The target is the flagellar assembly factor FliW.

Target sequence: MEITTTRFGVLAVQPSDILTFDQGLIGLRSCRRWVVLADAHNSALGWLQSIDEPEFALGVVSPRRFVSDYQLRVARQELAPLQLVHASDAQVVVIVSRHPEGLALNLRAPLVINVDGRKGRQVIAKDPLPVRLILPTDGEMRLTA

Starting minibinder: QEEEEEEEEIEELAEAIRNGGKIFVLSKKEMRLFFILMGLTKKERKKKVKKVKTEIEEDENGNDIIIKQYFIQ

Backbone model:
């Protein structure tokens, strides 16, 4: 099937590529069907593209890449809908966004994806992780002292 | 040296987010590999990676689930 996207143009996706987030995402509760895209130039970066709304594409990264000894603690009930059969099916990513202070990771509300089940869920971490973990960037050629 | 490499990696990520124009649509098999590669630390990327193991544990009260991923050579 073909989908229209604001950021990436027209994409050919197979029904088997679609992830279902039955509860949507925080702030996007009606967007339940998403596809994972790999950034062609940076292996740390993925995108979740809404099937239903062309303008919604969210950058995602693995928190493990940026946070030493990362682990996710969540209430059991938050994971039950994912129907995980094997531990290896569970993947955790976080939304990354650009702000004037730098890149921000939302570690408080990560996404857990059951790859085999093609299901995802945004969950609330029980550990006191920040909603905005700022990663320093060099900016756009900013002068420094 | 590691500080310089981390700054460069973060700068490259910021540039990719800013320019985000070229992508690959992933199949289920490609998605699994992609998520593994996204999660590799700098040290793990410098080594040959043979396996990644994910653990799902309950806490001592049985109310919480803990998810953690390990690199295995």
């Amino acid at each position: 099937m073909e989908i229209t996207t604001t950021r990436f143009g027209v994409l050919a996706v197979q029904p088997s590529d679609i992830l279902t987030f039955d509860q949507g995402l925080i702030g996007l509760r009606s967007c339940r069907r998403w596809v994972v895209l790999a950034d062609a130039h940076n292996s740390a970066l993925g995108w979740l593209q809404s099937i239903d709304e062309p303008e919604f594409a969210l950058g995602v990264v693995s928190p493990r890449r940026f946070v030493s000894d990362y682990q996710l603690r969540v209430a059991r009930q938050e994971l039950a809908p994912l129907q995980l059969v094997h531990a290896s099916d569970a993947q955790v990513v976080v939304i990354v966004s650009r702000h004037p202070e730098g890149l921000a990771l939302n570690l408080r509300a990560p996404l857990v994806i059951n790859v085999d089940g093609r299901k995802g869920r945004q969950v609330i971490a029980k550990d006191p992780l920040p909603v905005r973990l700022i990663l320093p960037t060099d900016g756009e050629m900013r002068l420094t002292a | 040296q590691e500080e310089e490499e981390e700054e460069e990696e973060i700068e490259e990520l910021a540039e990719a987010i800013r320019n985000g124009g070229k992508i690959f649509v992933l199949s289920k098999k490609e998605m699994r590999l992609f998520f593994i590669l996204m999660g590799l630390t700098k040290k793990e990327r410098k080594k040959k990676v043979k396996k990644v193991k994910t653990e799902i544990e309950e806490d001592e009260n049985g109310n919480d689930i803990i998810i953690k991923q390990y690199f295995i050579q």

Every structure here is predicted, and every binding outcome is inferred from those models rather than measured.

Round 1 applies I23V+K28Y+D64Q to the starting binder, our first template. I23 lies against target F8, L11, L37 and A38, K28 touches target V115 and D116, and D64 forms salt bridges with target R73 and K126. Predicted binding is essentially unchanged, so the template stays. The shorter V23 misses target L11, Y28 meets target D17 and R118, and Q64 forms neither bridge, suggesting that those charge pairs are dispensable.

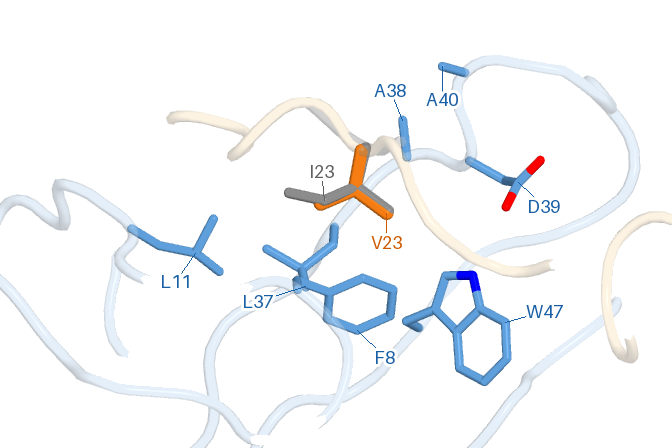
Binder I23V beside target F8, L11, L37 and A38, with the old side chain gray, the new one orange and target residues blue. Here and below, any dashes link polar atoms that lie close in one sampled model; the text goes by what most predictions agree on, which may be fewer bonds.

Round 2 tries L13F+R18E+Q69E. L13 nestles among target L45, V61, F66 and L103, R18 faces the similarly charged target R98, and Q69 has a backbone hydrogen bond with target R64. The variant is predicted to bind worse. E18 gains a salt bridge, but F13 loses target F66 and L103, and E69 loses the hydrogen bond. These losses may outweigh the better charge match.

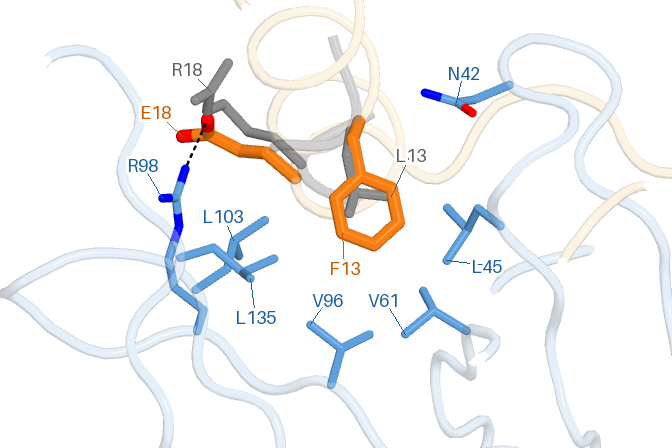
Binder L13F+R18E with target L45, V61, R98 and L103.

In round 3, R32K+M38L+Q69E, position 69 changes again. So do R32, which pairs with target D89 and D116, and M38, which touches target A44, V60 and V61. The set is expected to reduce affinity. K32 keeps only the bridge to target D116, L38 meets target A44 and L45, and E69 again lacks its hydrogen bond. The missing polar contacts are a plausible cause.

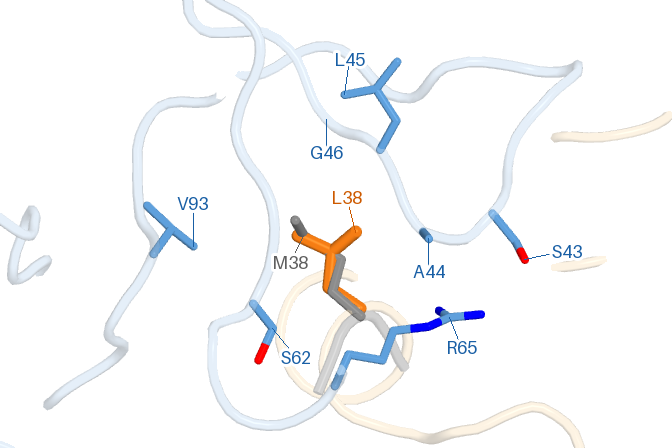
Binder M38L near target A44, L45 and R65.

Round 4, L13F+E44N+D59P, revisits L13 and replaces two acids, E44 and D59, that pair with target R64 and R73 respectively. Predicted binding is reduced. Neither F13 nor N44 holds a steady contact, and P59 only grazes the target. Losing a hydrophobic anchor together with two salt bridges probably accounts for the decline.

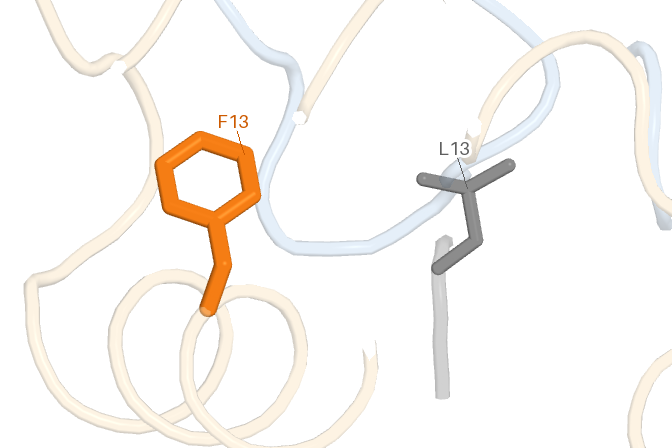
Binder L13F, with the old binder overlaid on the new pose and no target residue near enough to draw.

Round 5 tests E9A+F35K+E44I. E9 and E44 pair with target R65 and R64, while F35 sits among target V36, Q91, V93, I113 and V115. This design is predicted to bind far worse. Its placement is too uncertain to read new contacts. Burying a lysine in a largely nonpolar pocket is probably costly, although removing the two acids may also matter.

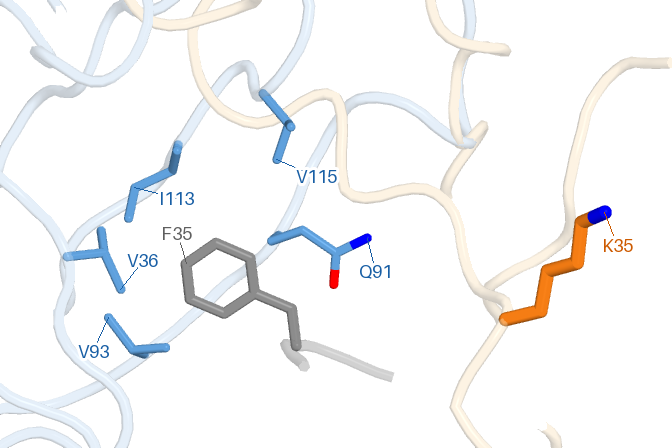
Binder F35K, overlaid on the earlier design's pose, among target V36, V93, I113 and V115.

Round 6 brings I17L+M38L+D64I. I17 touches target L45, V96 and L103, M38 lies by target A44, V60 and V61, and D64 pairs with target R73 and K126. Predicted binding is improved, and this becomes the template. L17 adds target W47 and R98, plus a backbone hydrogen bond with target R7, while L38 rests on target A44, L45 and V61. I64 takes over the former role of binder I65, pairing backbones with target V74 and touching target R76 and L79. The strand apparently slides by one residue, though no single replacement can be credited with the gain.

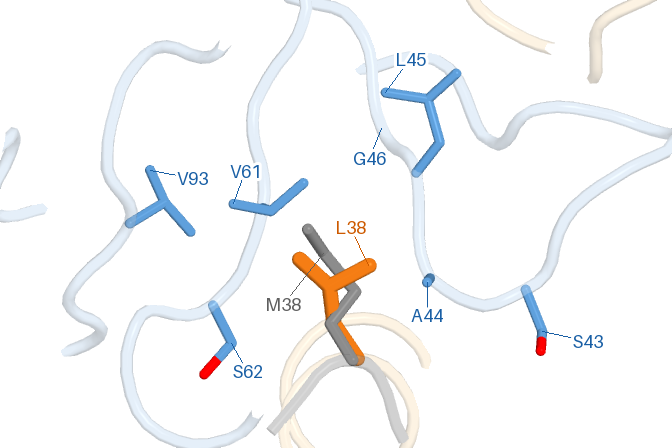
Binder M38L beside target A44, L45 and V61.

Round 7 is L13F+G39L+Y70V. L13 occupies its hydrophobic patch, while G39, through its backbone, and Y70 both contact target R64. Expected affinity stays about level, and the template is kept. This time F13 retains the whole patch and adds target N42, A44 and R65, while L39 and V70 both touch target R64. Phenylalanine thus seems to fit in some settings, without evident benefit.

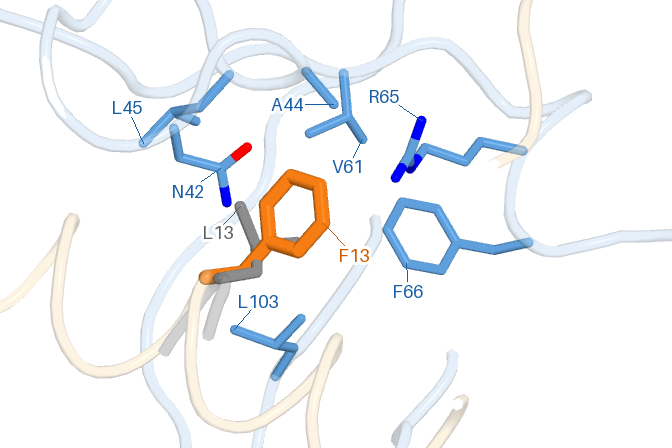
Binder L13F among target L45, V61, F66 and L103.

Round 8 makes F24K+R32K+Y70K. The F24 ring covers target A40, R32 pairs with target D116, and Y70 leans on target R64. The variant is predicted to bind worse. K32 keeps the salt bridge and K24 keeps its backbone bond with target A38, but both ring contacts vanish. That loss may be responsible, perhaps with repulsion between K70 and target R64.

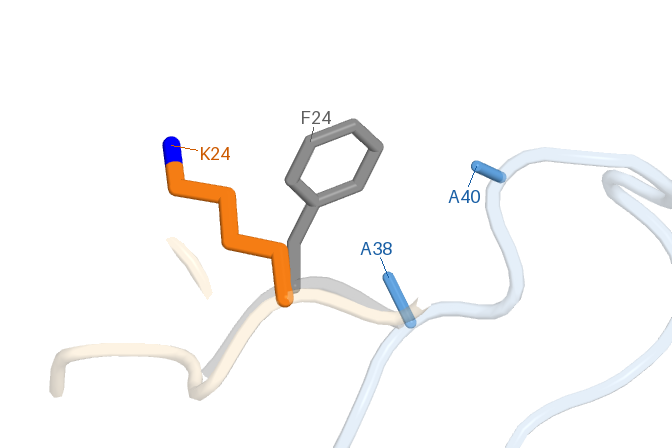
Binder F24K next to target A38 and A40.

In round 9, I10S+L26F+I64T, I10 starts against target L103 and L135, L26 against target V36 and A38, and I64 against target V74, R76 and L79. Predicted binding falls sharply. S10 touches only target T137, F26 loses the backbone bond with target V36, and T64 turns to target R73 and K126, as D64 did. Small polar residues probably anchor poorly here, and the strand appears to slip back.

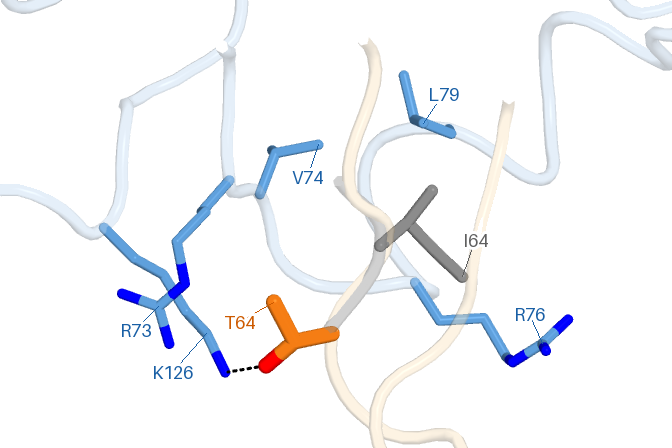
Binder I64T with target R73, V74, R76, L79 and K126.

Round 10 tries F24H+G39E+G62A. F24 covers target A40, the G39 backbone bonds with target R64, and G62 brushes target R76. These replacements are expected to reduce affinity greatly. H24 loses the ring contact, E39 keeps its bond and adds target S62, and A62 has no lasting partner. Binder I65 again pairs with target V74, so a disturbed strand alignment may contribute.

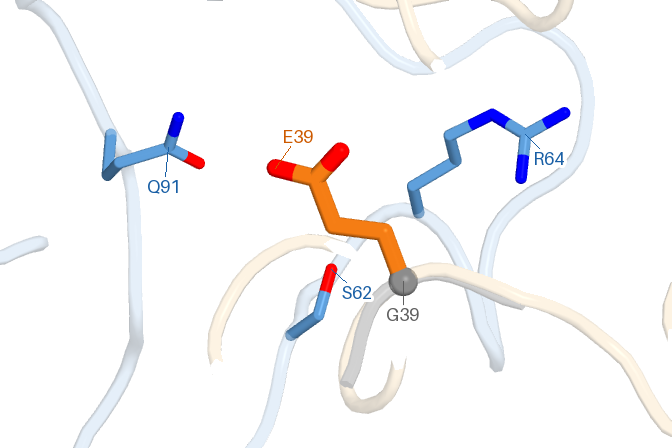
Binder G39E near target S62, R64 and Q91.

Round 11 introduces I10L+E12D+K68L. I10 touches target L103 and L135, while E12 and K68 make hydrogen bonds with target N42 and Q91 respectively. Predicted binding is reduced. L10 trades target L103 for F66, D12 scarcely reaches target N42, and L68 moves to target R64. The two lost hydrogen bonds may cost more than the new contacts repay.

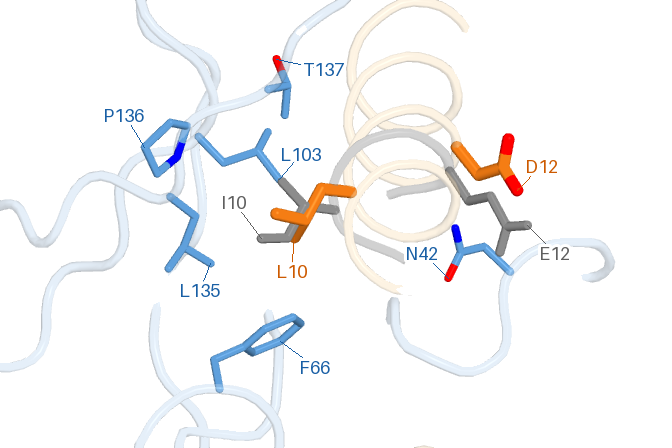
Binder I10L+E12D with target N42, F66, L103 and L135.

Round 12 is F24L+K28N+L40D. F24 lies over target A40, K28 pairs with target D116, and the L40 backbone bonds with target R65. The design is predicted to bind much worse. All three interactions disappear, with N28 bonding to target D17 instead, so the damage may be cumulative. Notice that D40 hardly contacts target R65: an acid near an arginine does not guarantee a salt bridge.

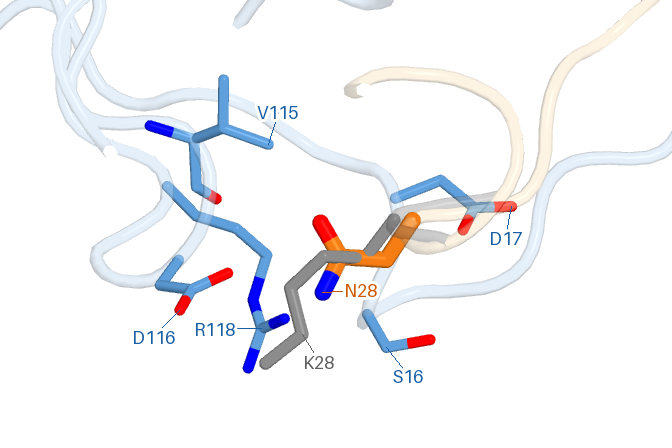
Binder K28N near target D17, V115 and D116.

Round 13 tests E12P+A16V+L37M. E12 and A16 contact target N42, and binder L37 skims target R65. Predicted binding hardly moves, leaving the template in place. P12 loses its contact and M37 remains peripheral, but the larger V16 also reaches target L45 and W47. Gains and losses may cancel.

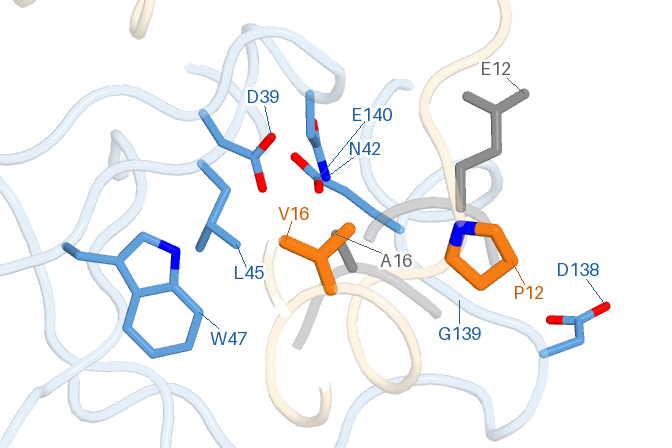
Binder A16V+E12P with target N42, L45 and W47.

Round 14 applies R18E+S27N+E55T. R18 sits near the positive target R98, S27 grazes target D17, and E55 has no steady partner. The combination is expected to enhance affinity and becomes the template. E18 forms a salt bridge with target R98, while N27 and T55 make only glancing contacts. Turning repulsion into attraction is the likeliest explanation, but R18E is not tested alone, and in round 2 it accompanies a decline.

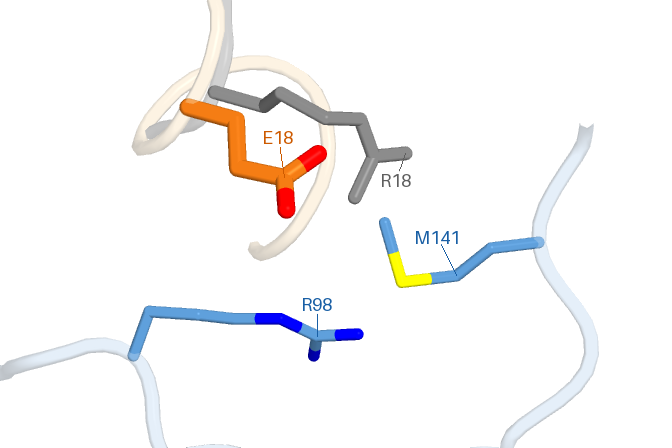
Binder R18E beside target R98 and M141.

In round 15, E15K+F24V+I65V, E15 starts without a steady contact, F24 lies by target A38 and A40, and I65 touches target Q71 and R73. Predicted binding is about the same, so nothing is carried forward. K15 stays free, V65 keeps both neighbors, and V24 retains only the backbone bond with target A38. The ring therefore looks dispensable, perhaps because valine suits a strand well.

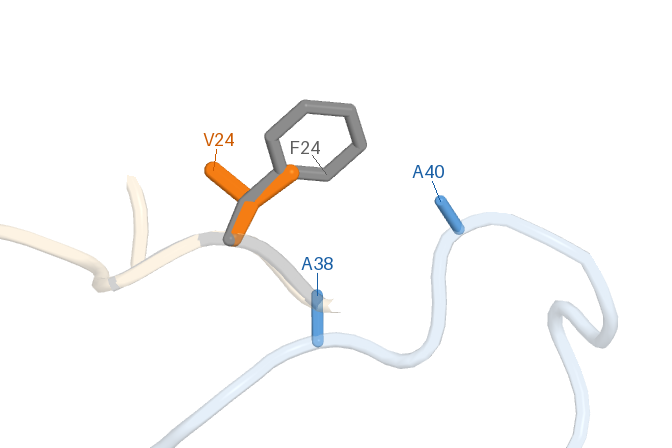
Binder F24V next to target A38 and A40.

Round 16 combines E6V+G39L+I65V. E6 has no regular partner, G39 bonds with target R64, and I65 touches target Q71 and R73. Expected affinity drops steeply. V6 stays free and the other two keep their partners, although binder helix 2 loses contacts with target V36, V61 and V115. G39L and I65V each appeared in a neutral round, and the local contacts do not explain this result.

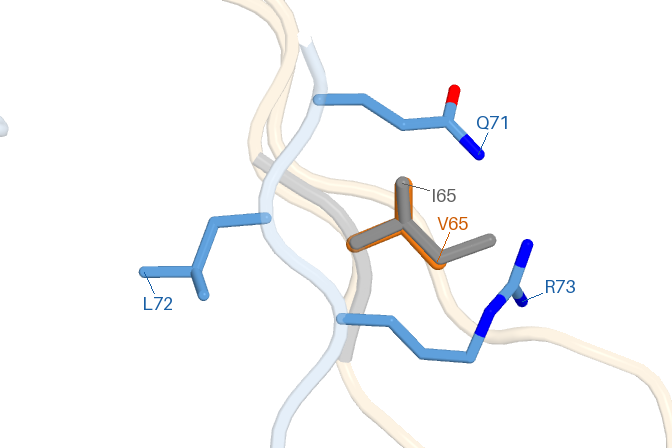
Binder I65V alongside target Q71, L72 and R73.

Round 17 tries K28W+R45A+I64M. K28 pairs with target D116, R45 bonds with target S43 near the positive target R65, and I64 contacts target V74, R76 and L79. Predicted binding is effectively unchanged, and the template holds. W28 meets target D17 and R118, A45 sheds both a bond and a possible repulsion, and M64 preserves the isoleucine's contacts. Another hydrophobic side chain apparently serves at position 64.

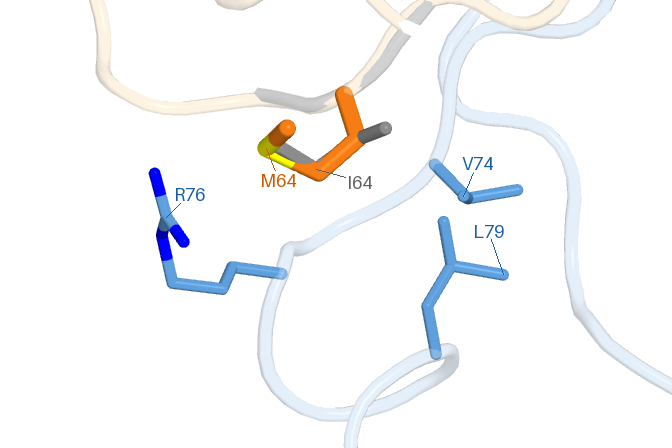
Binder I64M with target V74, R76 and L79.

Round 18 makes E11K+E12F+I66Y. E11 bonds to the backbone of target D138 and E12 to target N42, while I66 pairs backbones with target L72 and nestles among target L72, L79 and V92. The variant is predicted to bind far worse. F12 keeps its bond, K11 loses its own, and Y66 turns to target Q71 and R73 without the backbone pairing. Tyrosine may be too bulky for the isoleucine's site.

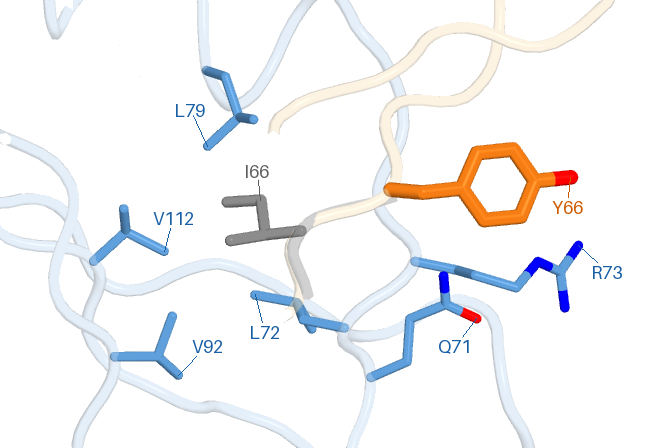
Binder I66Y among target Q71, L72, R73, L79 and V92.

The best design is the round 14 template, which carries I17L+R18E+S27N+M38L+E55T+D64I. It is predicted to bind far better than the start, with a confidently modelled interface.

Final sequence: QEEEEEEEEIEELAEALENGGKIFVLNKKEMRLFFILLGLTKKERKKKVKKVKTTIEEDENGNIIIIKQYFIQ

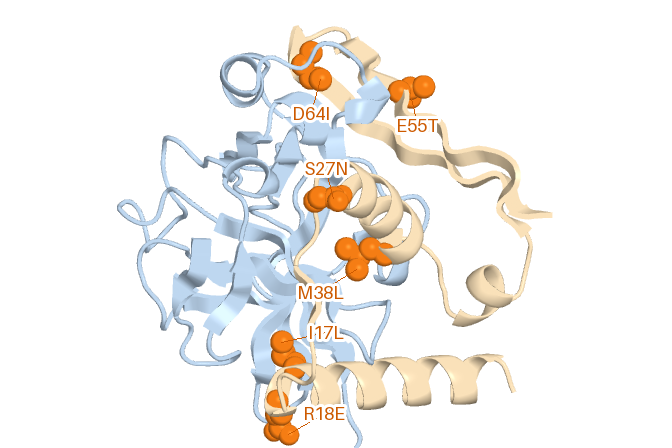
The final complex, with FliW pale blue, the binder pale orange and side chains that differ from the start as orange spheres.

For FliW, the predictions favor hydrophobic anchors on two binder helices. L13, L17 and L38 cover the surface around target L45, W47, V61 and L103, while M31, F34 and F35 gather around target V36. Two binder strands add backbone pairing: positions 22 to 26 run along target V36 to A40, and positions 64 and 66 meet target V74 and L72, with medium-sized nonpolar side chains facing target L79.

Around these anchors, the models favor complementary charges: acids at binder positions 9, 18 and 44 for target R65, R98 and R64, and R32 for target D89 and D116. They argue against charge at binder position 35, small polar residues at 10 and 64, a bulky ring at 66, and acids at 39, 40 or 69. Each warning is an inference, since every replacement is tested alongside others.